# A nanobody against S-adenosylmethionine decarboxylase

The starting design was a 119-residue nanobody that lay across a largely helical surface of S-adenosylmethionine decarboxylase from Rhizobiaceae. All structures and binding effects described here are model predictions, and experiments might show otherwise.

Target sequence: MGELRSHRLSAVVSAPDEILNASADSLLTLARQAVADAELTTISWAKADFEPQGASIILLLQESHVALHAWPEYGKLTVDIHVCDFNRDNLGRARQVAEALSFADRYPDNRGLWSVQTMRGDGP

Starting nanobody: QVQLVESGGGLVQAGGTLKLSCAASGSISSIFLMAWYRQAPGKQRELVASIIADIIKVYADSVKGRFTISKDNAENTLYLRMNSLKPEDTAVYYCKARKYRNGQKYDYWGQGTQVTVSS

Computed backbone of the complex, before any changes:
Amino acid sequence: MGELRSHRLSAVVSAPDEILNASADSLLTLARQAVADAELTTISWAKADFEPQGASIILLLQESHVALHAWPEYGKLTVDIHVCDFNRDNLGRARQVAEALSFADRYPDNRGLWSVQTMRGDGP
Amino acid sequence: QVQLVESGGGLVQAGGTLKLSCAASGSISSIFLMAWYRQAPGKQRELVASIIADIIKVYADSVKGRFTISKDNAENTLYLRMNSLKPEDTAVYYCKARKYRNGQKYDYWGQGTQVTVSS
Repeated sequence: MGELRSHRLSAVVSAPDEILNASADSLLTLARQAVADAELTTISWAKADFEPQGASIILLLQESHVALHAWPEYGKLTVDIHVCDFNRDNLGRARQVAEALSFADRYPDNRGLWSVQTMRGDGP
Repeated sequence: QVQLVESGGGLVQAGGTLKLSCAASGSISSIFLMAWYRQAPGKQRELVASIIADIIKVYADSVKGRFTISKDNAENTLYLRMNSLKPEDTAVYYCKARKYRNGQKYDYWGQGTQVTVSS
């Protein structure tokens, strides 16, 4: 039984208006594809569209979660990614999800806004 | 590996319409991002339009309302319909696909197709 490790990647990034004004259904679709491309598995989800604007989604993964919050009034997207290493190292997969959700081609400064933390714990 | 081949460029008068095509060598239904970029002489390559997760279409401000990106997964082809063309739209237009593999980002580019808009 290996060491318990978890990785947290989070950012508040600039995003295109088309992303910030997307419905919760569209944000959910985007996040699910990013996670699937990274070979992470979605188990369940929740979503909400807000009045007058904004949307939030959260994906429950086999290995933890991904959350997105769109703030059109600030021009910002909040991204939280949390994955645990269980039977494999998931940091690279989490970084891939972060890259897909960073929009750095349009907003290169977003690359510097990510916080990355790895936390460790011994097993029993 | 994805090979991309653009077509549909040419000479058109201002106010005219063109439709660019980008044929892919394989299925595009699983490709996270496809996009059109353009590069005018002496300028940096710039994003024109992208389609993300087959659902979200993002446009440069200079082309909003005039250009439409679309993707036909059955034909493995990305399109850019360009209406109300202006001389400043003159550029080489490039198709791009982004795939992820083993935690890494891979961008694939076509060879480009020339669009020239005359006054």

Residues are numbered sequentially along each chain, without an antibody numbering scheme. In the binder's first recognition loop, CDR1, Phe32 rested against the target's helical Leu30, Gln33, Ala34 and Ala100. In CDR2, Ile52, Ala53, Ile55, Ile56 and Val58 covered a patch running from target Pro16 to Gln33. Target Glu18 formed a backbone hydrogen bond with binder Tyr59 and a salt bridge with framework Lys64.

In CDR3, Tyr100 lay against target Gln96, Glu99 and Ala100, and Gly103 made a backbone hydrogen bond to Gln96. Binder Lys96 and Arg98 paired with target Asp105, while binder Lys105 paired with target Glu99, close to the like charge of target Arg111.

Each step applied one or more swaps to the baseline, the best design up to that point, and was judged against it.

## Step 1: F32W

F32W was predicted to weaken binding greatly. Binder Phe32 had fitted against target Leu30, Gln33, Ala34 and Ala100, whereas the tryptophan variant found no reliable binding position. Small alanines let a flat ring approach a helix closely, and the larger indole probably exceeded the available space. Phe32 was retained.

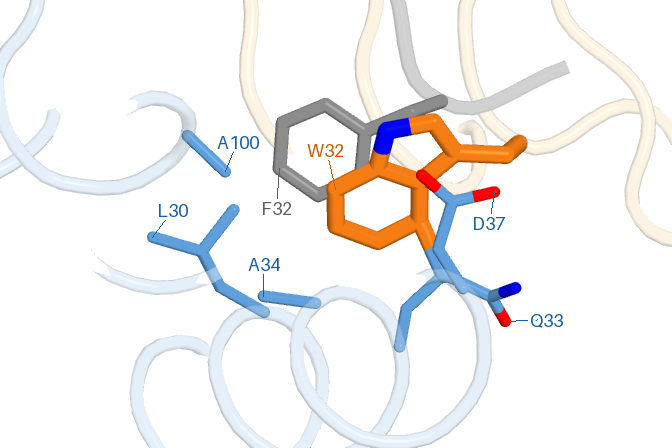
F32W beside target Leu30, Gln33, Ala34 and Ala100, with the old side chain gray, the new one orange and target residues blue. Here and below, any dashes link polar atoms that lie close in one sampled model; the text goes by what most predictions agree on, which may be fewer bonds.

## Step 2: S30E

Introducing S30E into the binder increased its predicted affinity for the target. Ser30, in CDR1, had only grazed target Gln33 and Asp37, while Glu30 made a backbone hydrogen bond to Gln33. Because that bond involved the main chain, the gain may have come from a better-placed loop rather than from the added charge. The swap entered the baseline.

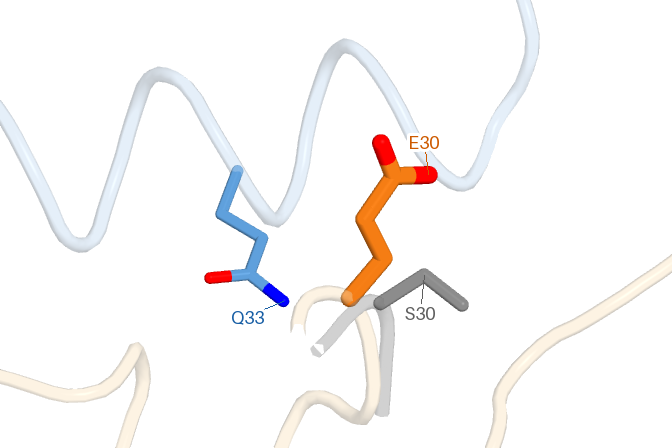
S30E beside target Gln33.

## Step 3: Y100I

According to the structural model, Y100I sharply decreased binding to the target. The CDR3 tyrosine had spread across target Gln96, Glu99 and Ala100, and with isoleucine the complex could not be placed with confidence. A short, branched side chain presumably could not cover this helical surface as a ring did. Tyr100 stayed.

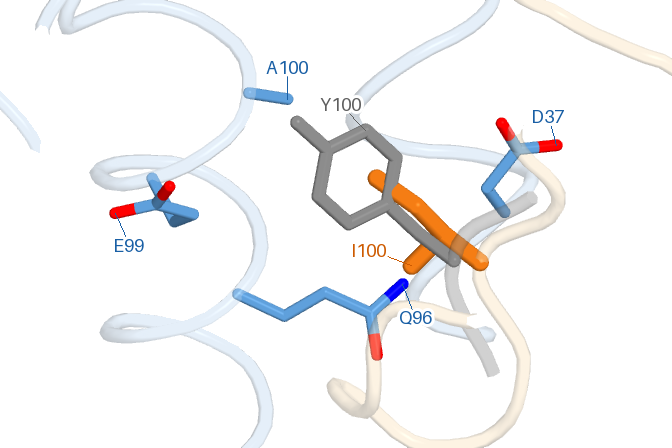
Y100I laid onto the earlier design's pose, with target Gln96, Glu99 and Ala100.

## Step 4: V58L

I'd call V58L a heavy loss for predicted binding. Binder Val58 had sat against Pro16 and Glu18 of the target, but the leucine variant had no dependable pose. Leucine adds a carbon and branches farther from the backbone, so shape seemed to matter here beyond hydrophobic character. The swap was dropped.

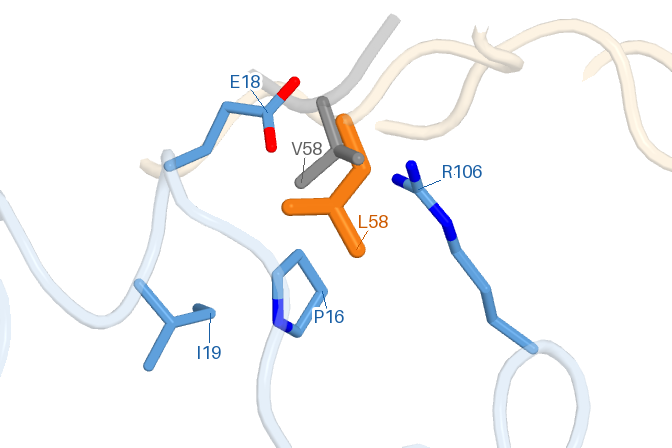
V58L near target Pro16, Glu18, Ile19 and Arg106.

## Step 5: A53I

A53I was a probable wash for modelled binding. In CDR2, Ala53 had touched target Leu30 and Gln33. Isoleucine kept those contacts and reached Thr29, but binder Ile55 lost its contact with target Ser26. The gain and loss may have cancelled, and the baseline kept alanine.

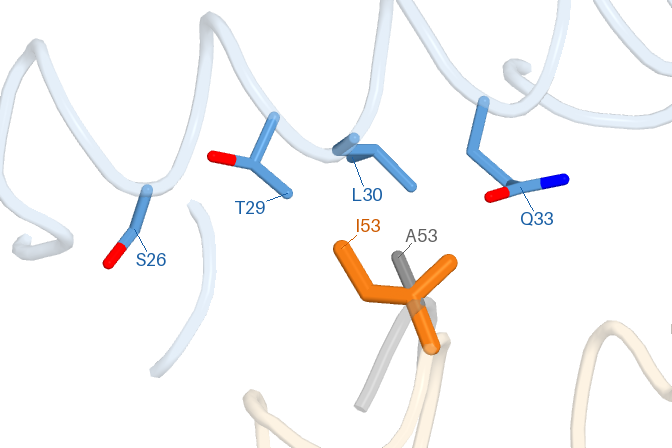
A53I with target Ser26, Thr29, Leu30 and Gln33.

## Step 6: V58I

The V58I variant showed much poorer predicted binding. Binder Ile58 retained valine's contacts with target Pro16 and Glu18 and added Ile19, so the contacts alone did not explain the loss. Taken with the leucine result, it suggested that even one extra carbon was hard to accommodate. Val58 remained.

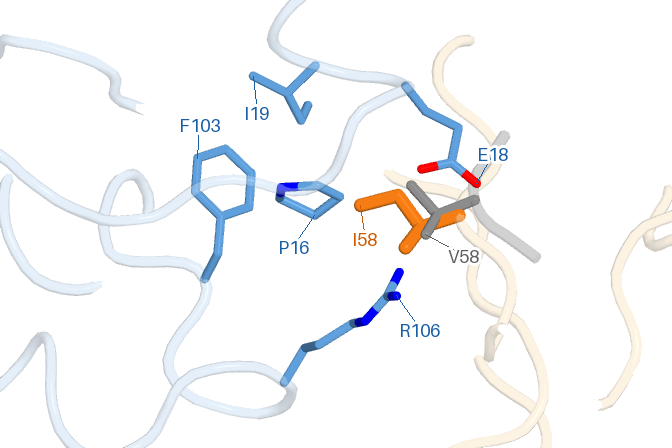
V58I among target Pro16, Glu18, Ile19, Phe103 and Arg106.

## Step 7: V58R

V58R weakened computed binding severely. The compact contact of binder Val58 with target Pro16 and Glu18 gave way to an uncertain complex. Arginine might in principle have paired with Glu18, but like leucine and isoleucine it was larger than valine, and crowding was the simplest inference for all three. It was discarded.

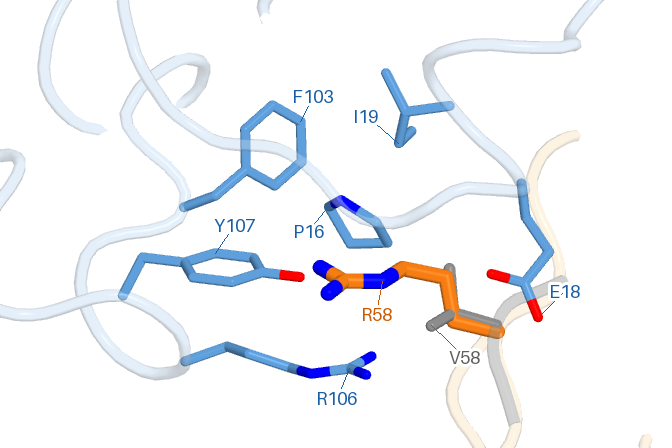
V58R overlaid on the earlier design's pose, near target Pro16, Glu18, Ile19 and Arg106.

## Step 8: N102Y

Introducing N102Y decreased the binder's predicted affinity. Both asparagine and tyrosine at this CDR3 position merely brushed target Glu39 and Gln96, so the ring added bulk without finding a partner. Elsewhere, binder Ile52 gained contact with target Phe103. These contacts gave no clear cause for the decline, and Asn102 was kept.

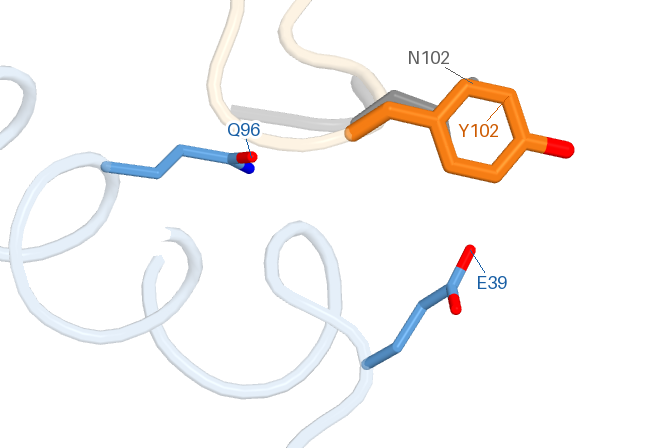
N102Y near target Glu39 and Gln96.

## Step 9: A53G

In the structural model, A53G greatly decreased binding. Without its methyl group, binder residue 53 scarcely reached target Leu30 and Gln33. Binder Tyr37 gained a hydrogen bond to target Asp105, and binder Ile52 gained packing against target Leu30 and Phe103, but these did not compensate. Since isoleucine had been tolerated, the position seemed to need some side chain, either for packing or to restrain the loop. Ala53 stayed.

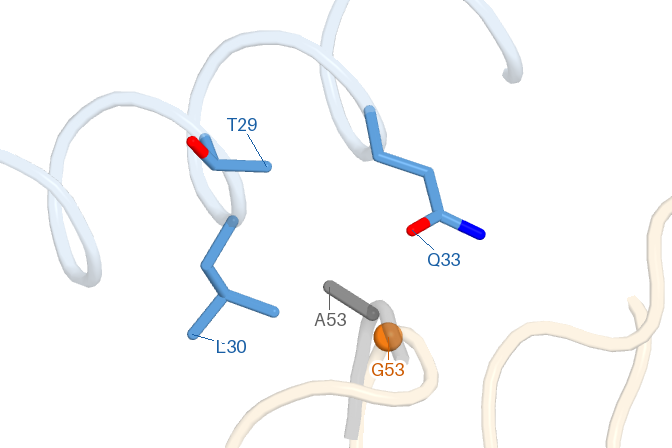
A53G beside target Thr29, Leu30 and Gln33.

## Step 10: G103Y

I'd call G103Y a winner for predicted binding. Binder Gly103 had offered only a backbone hydrogen bond to target Gln96. Tyrosine preserved it, lay against target Gly92 and Arg93, and hydrogen-bonded to Arg93. A glycine in a helix leaves an open surface, which plausibly suited the ring.

New backbone hydrogen bonds also joined binder Ile31 to target Gln33 and binder Tyr100 to target Gln96. The baseline now carried S30E and G103Y.

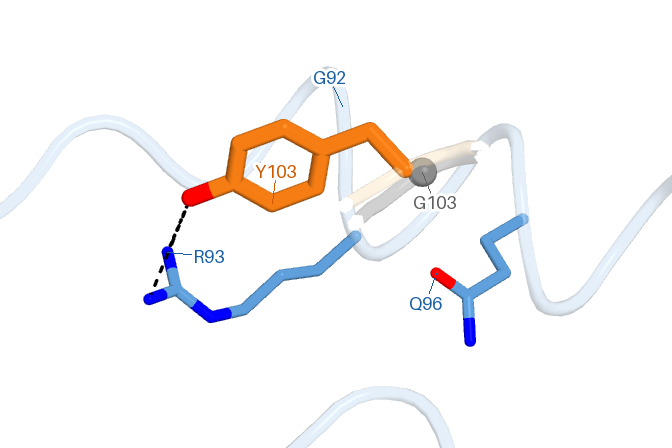
G103Y with target Gly92, Arg93 and Gln96.

## Step 11: E30N

E30N was a probable impairment, and a large one in the prediction. In this baseline, binder Glu30 only skimmed target Asp37, yet asparagine left the nanobody without a convincing pose. So faint a contact did not account for the result, although an effect on loop shape or overall charge was possible. Glu30 was retained.

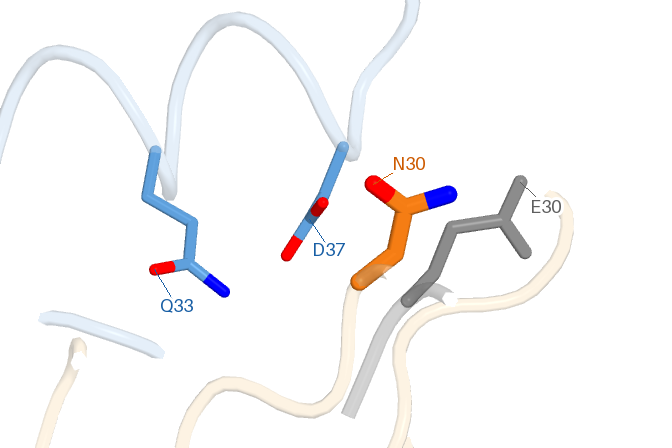
E30N laid onto the earlier design's pose, with target Gln33 and Asp37.

## Step 12: Y103R

The Y103R variant showed far poorer modelled binding. Binder Tyr103 had covered target Gly92 and Arg93 and hydrogen-bonded to Arg93 and Gln96, whereas no reliable arrangement emerged with arginine. Losing the ring and bringing a positive charge toward Arg93 could both have contributed. Tyrosine stayed.

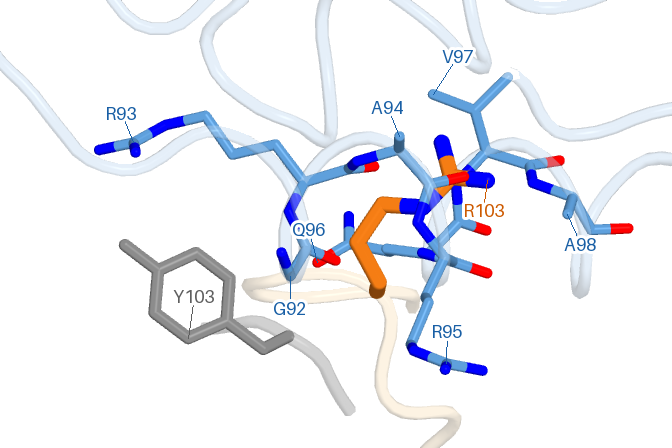
Y103R overlaid on the earlier design's pose, along target residues Gly92 to Ala98.

## Step 13: F32M, Y100N and Y103F

Together, F32M, Y100N and Y103F were predicted to weaken binding greatly, and the pose became uncertain. The binder lost the ring facing target Leu30 and Ala34, the ring lying along target Gln96 and Glu99, and the hydroxyl that probably bonded to target Arg93. Each was a plausible cost, but their shares could not be separated. None was carried forward.

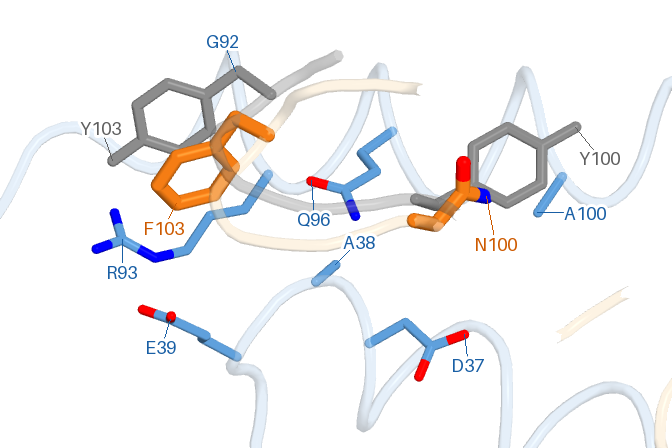
Y103F and Y100N with target residues including Gly92, Arg93, Gln96 and Ala100.

## Step 14: F32Q

Introducing F32Q into the binder sharply decreased its expected affinity. Phenylalanine's contacts with target Leu30, Gln33, Ala34 and Ala100 gave way to a poorly defined complex. A flexible, polar amide was probably a bad match for this mostly nonpolar patch. Alongside the tryptophan result, this suggested that both size and chemistry mattered, and Phe32 remained.

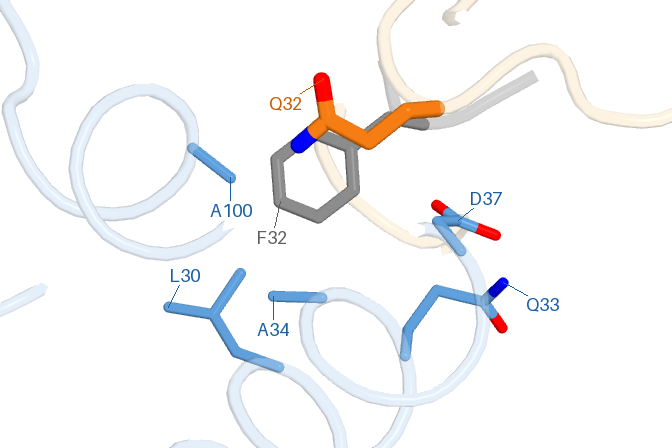
F32Q among target Leu30, Gln33, Ala34, Asp37 and Ala100.

## Step 15: I31Y, F32S and Y103T

According to the model, combining I31Y, F32S and Y103T greatly decreased binding. Binder Ile31 had made a backbone hydrogen bond to target Gln33, while the rings of Phe32 and Tyr103 had rested on the target's helices. The variant could not be positioned reliably. Trading those rings for small polar groups was a likely cause, though no swap's effect was isolated. The baseline stood.

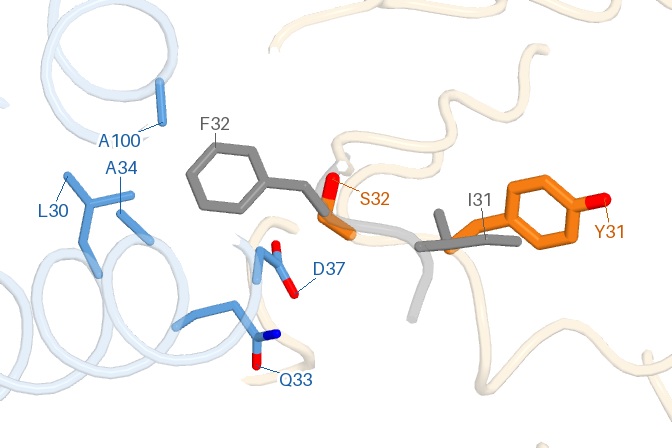
F32S and I31Y near target Leu30, Gln33, Ala34, Asp37 and Ala100.

## Step 16: F32L, I56V and Y103E

I'd call F32L, I56V and Y103E a losing combination, by a wide predicted margin. It removed the same two binder rings and shortened Ile56, which had touched target Glu18, Ile19, Ser26 and Leu30. No trustworthy pose remained, even though leucine and valine were still hydrophobic and glutamate might have paired with target Arg93. No single swap could be blamed, and all were dropped.

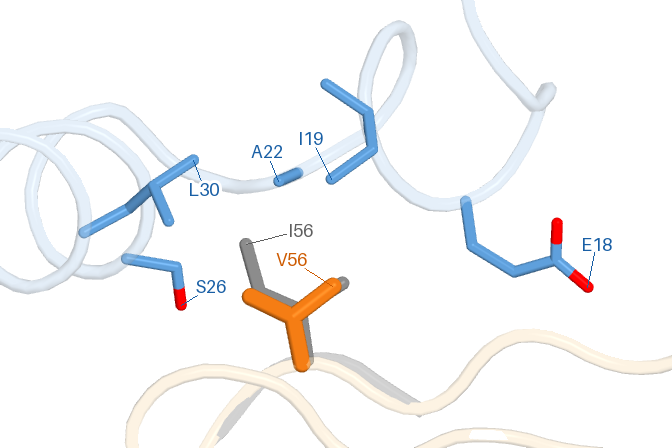
I56V laid onto the earlier design's pose, with target Glu18, Ile19, Ala22, Ser26 and Leu30.

## Step 17: L33E, I55V and Q104G

L33E, I55V and Q104G together were a probable improvement in computed binding. Binder residue 33 made no steady target contact before or after. Val55 kept isoleucine's contacts with target Ser26 and Thr29, and Gly104, like the glutamine it replaced, only grazed target Gln96. Nearby, binder Ile56 gained contact with target Ala22 and lost it with Leu30.

A small resettling of the loops may have helped, but the contacts did not clearly explain the gain or assign it to one swap. All three entered the baseline.

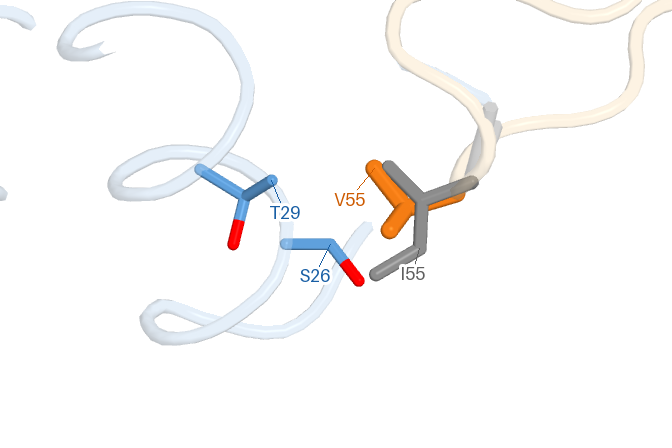
I55V beside target Ser26 and Thr29.

## Step 18: I56T

The I56T variant showed much poorer predicted binding. Binder Ile56 had nestled among target Glu18, Ile19, Ala22 and Ser26, and with threonine the placement became unreliable. Threonine preserves branching near the backbone but is smaller and more polar, so lost hydrophobic packing was the likely cause. Ile56 was kept.

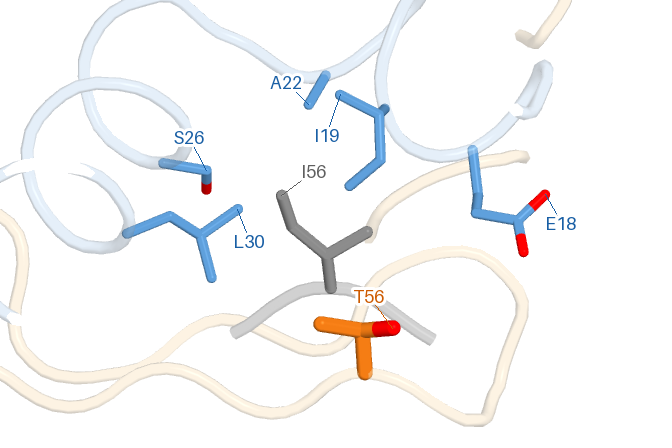
I56T among target Glu18, Ile19, Ala22, Ser26 and Leu30.

## The resulting design

The best design carried S30E, L33E, I55V, G103Y and Q104G. It was predicted to bind far better than the starting nanobody, and its interface was modelled with confidence.

Final nanobody: QVQLVESGGGLVQAGGTLKLSCAASGSISEIFEMAWYRQAPGKQRELVASIIADVIKVYADSVKGRFTISKDNAENTLYLRMNSLKPEDTAVYYCKARKYRNYGKYDYWGQGTQVTVSS

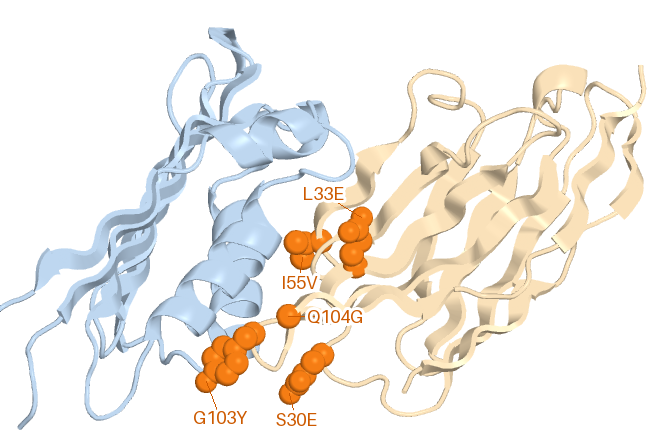
The whole final complex, with the target pale blue, the binder pale orange and side chains that differ from the start as orange spheres.

## What this target wants from a binder

The predictions favored aromatic side chains against the target's helices: Phe32 on the patch around Leu30 and Ala34, Tyr100 along Gln96, Glu99 and Ala100, and Tyr103 over Gly92 and Arg93. In CDR2 they favored closely fitted aliphatic residues, with at least a methyl group at 53, isoleucine at 56 and valine at 58.

Around this core, binder Lys64 paired with target Glu18, binder Lys96 and Arg98 with target Asp105, and binder Lys105 with target Glu99, although no swap tested these salt bridges. Glutamate was preferred at binder position 30 despite the nearby negative charge of target Asp37, while Glu33, Val55 and Gly104 were supported only as a group.

The predictions argued against enlarging Val58, putting glycine at 53, making 32 or 56 polar, adding bulk with tryptophan at 32 or tyrosine at 102, and giving up the rings at 100 and 103. They favored preserving the fitted core and extending it where a new side chain could both pack and hydrogen-bond.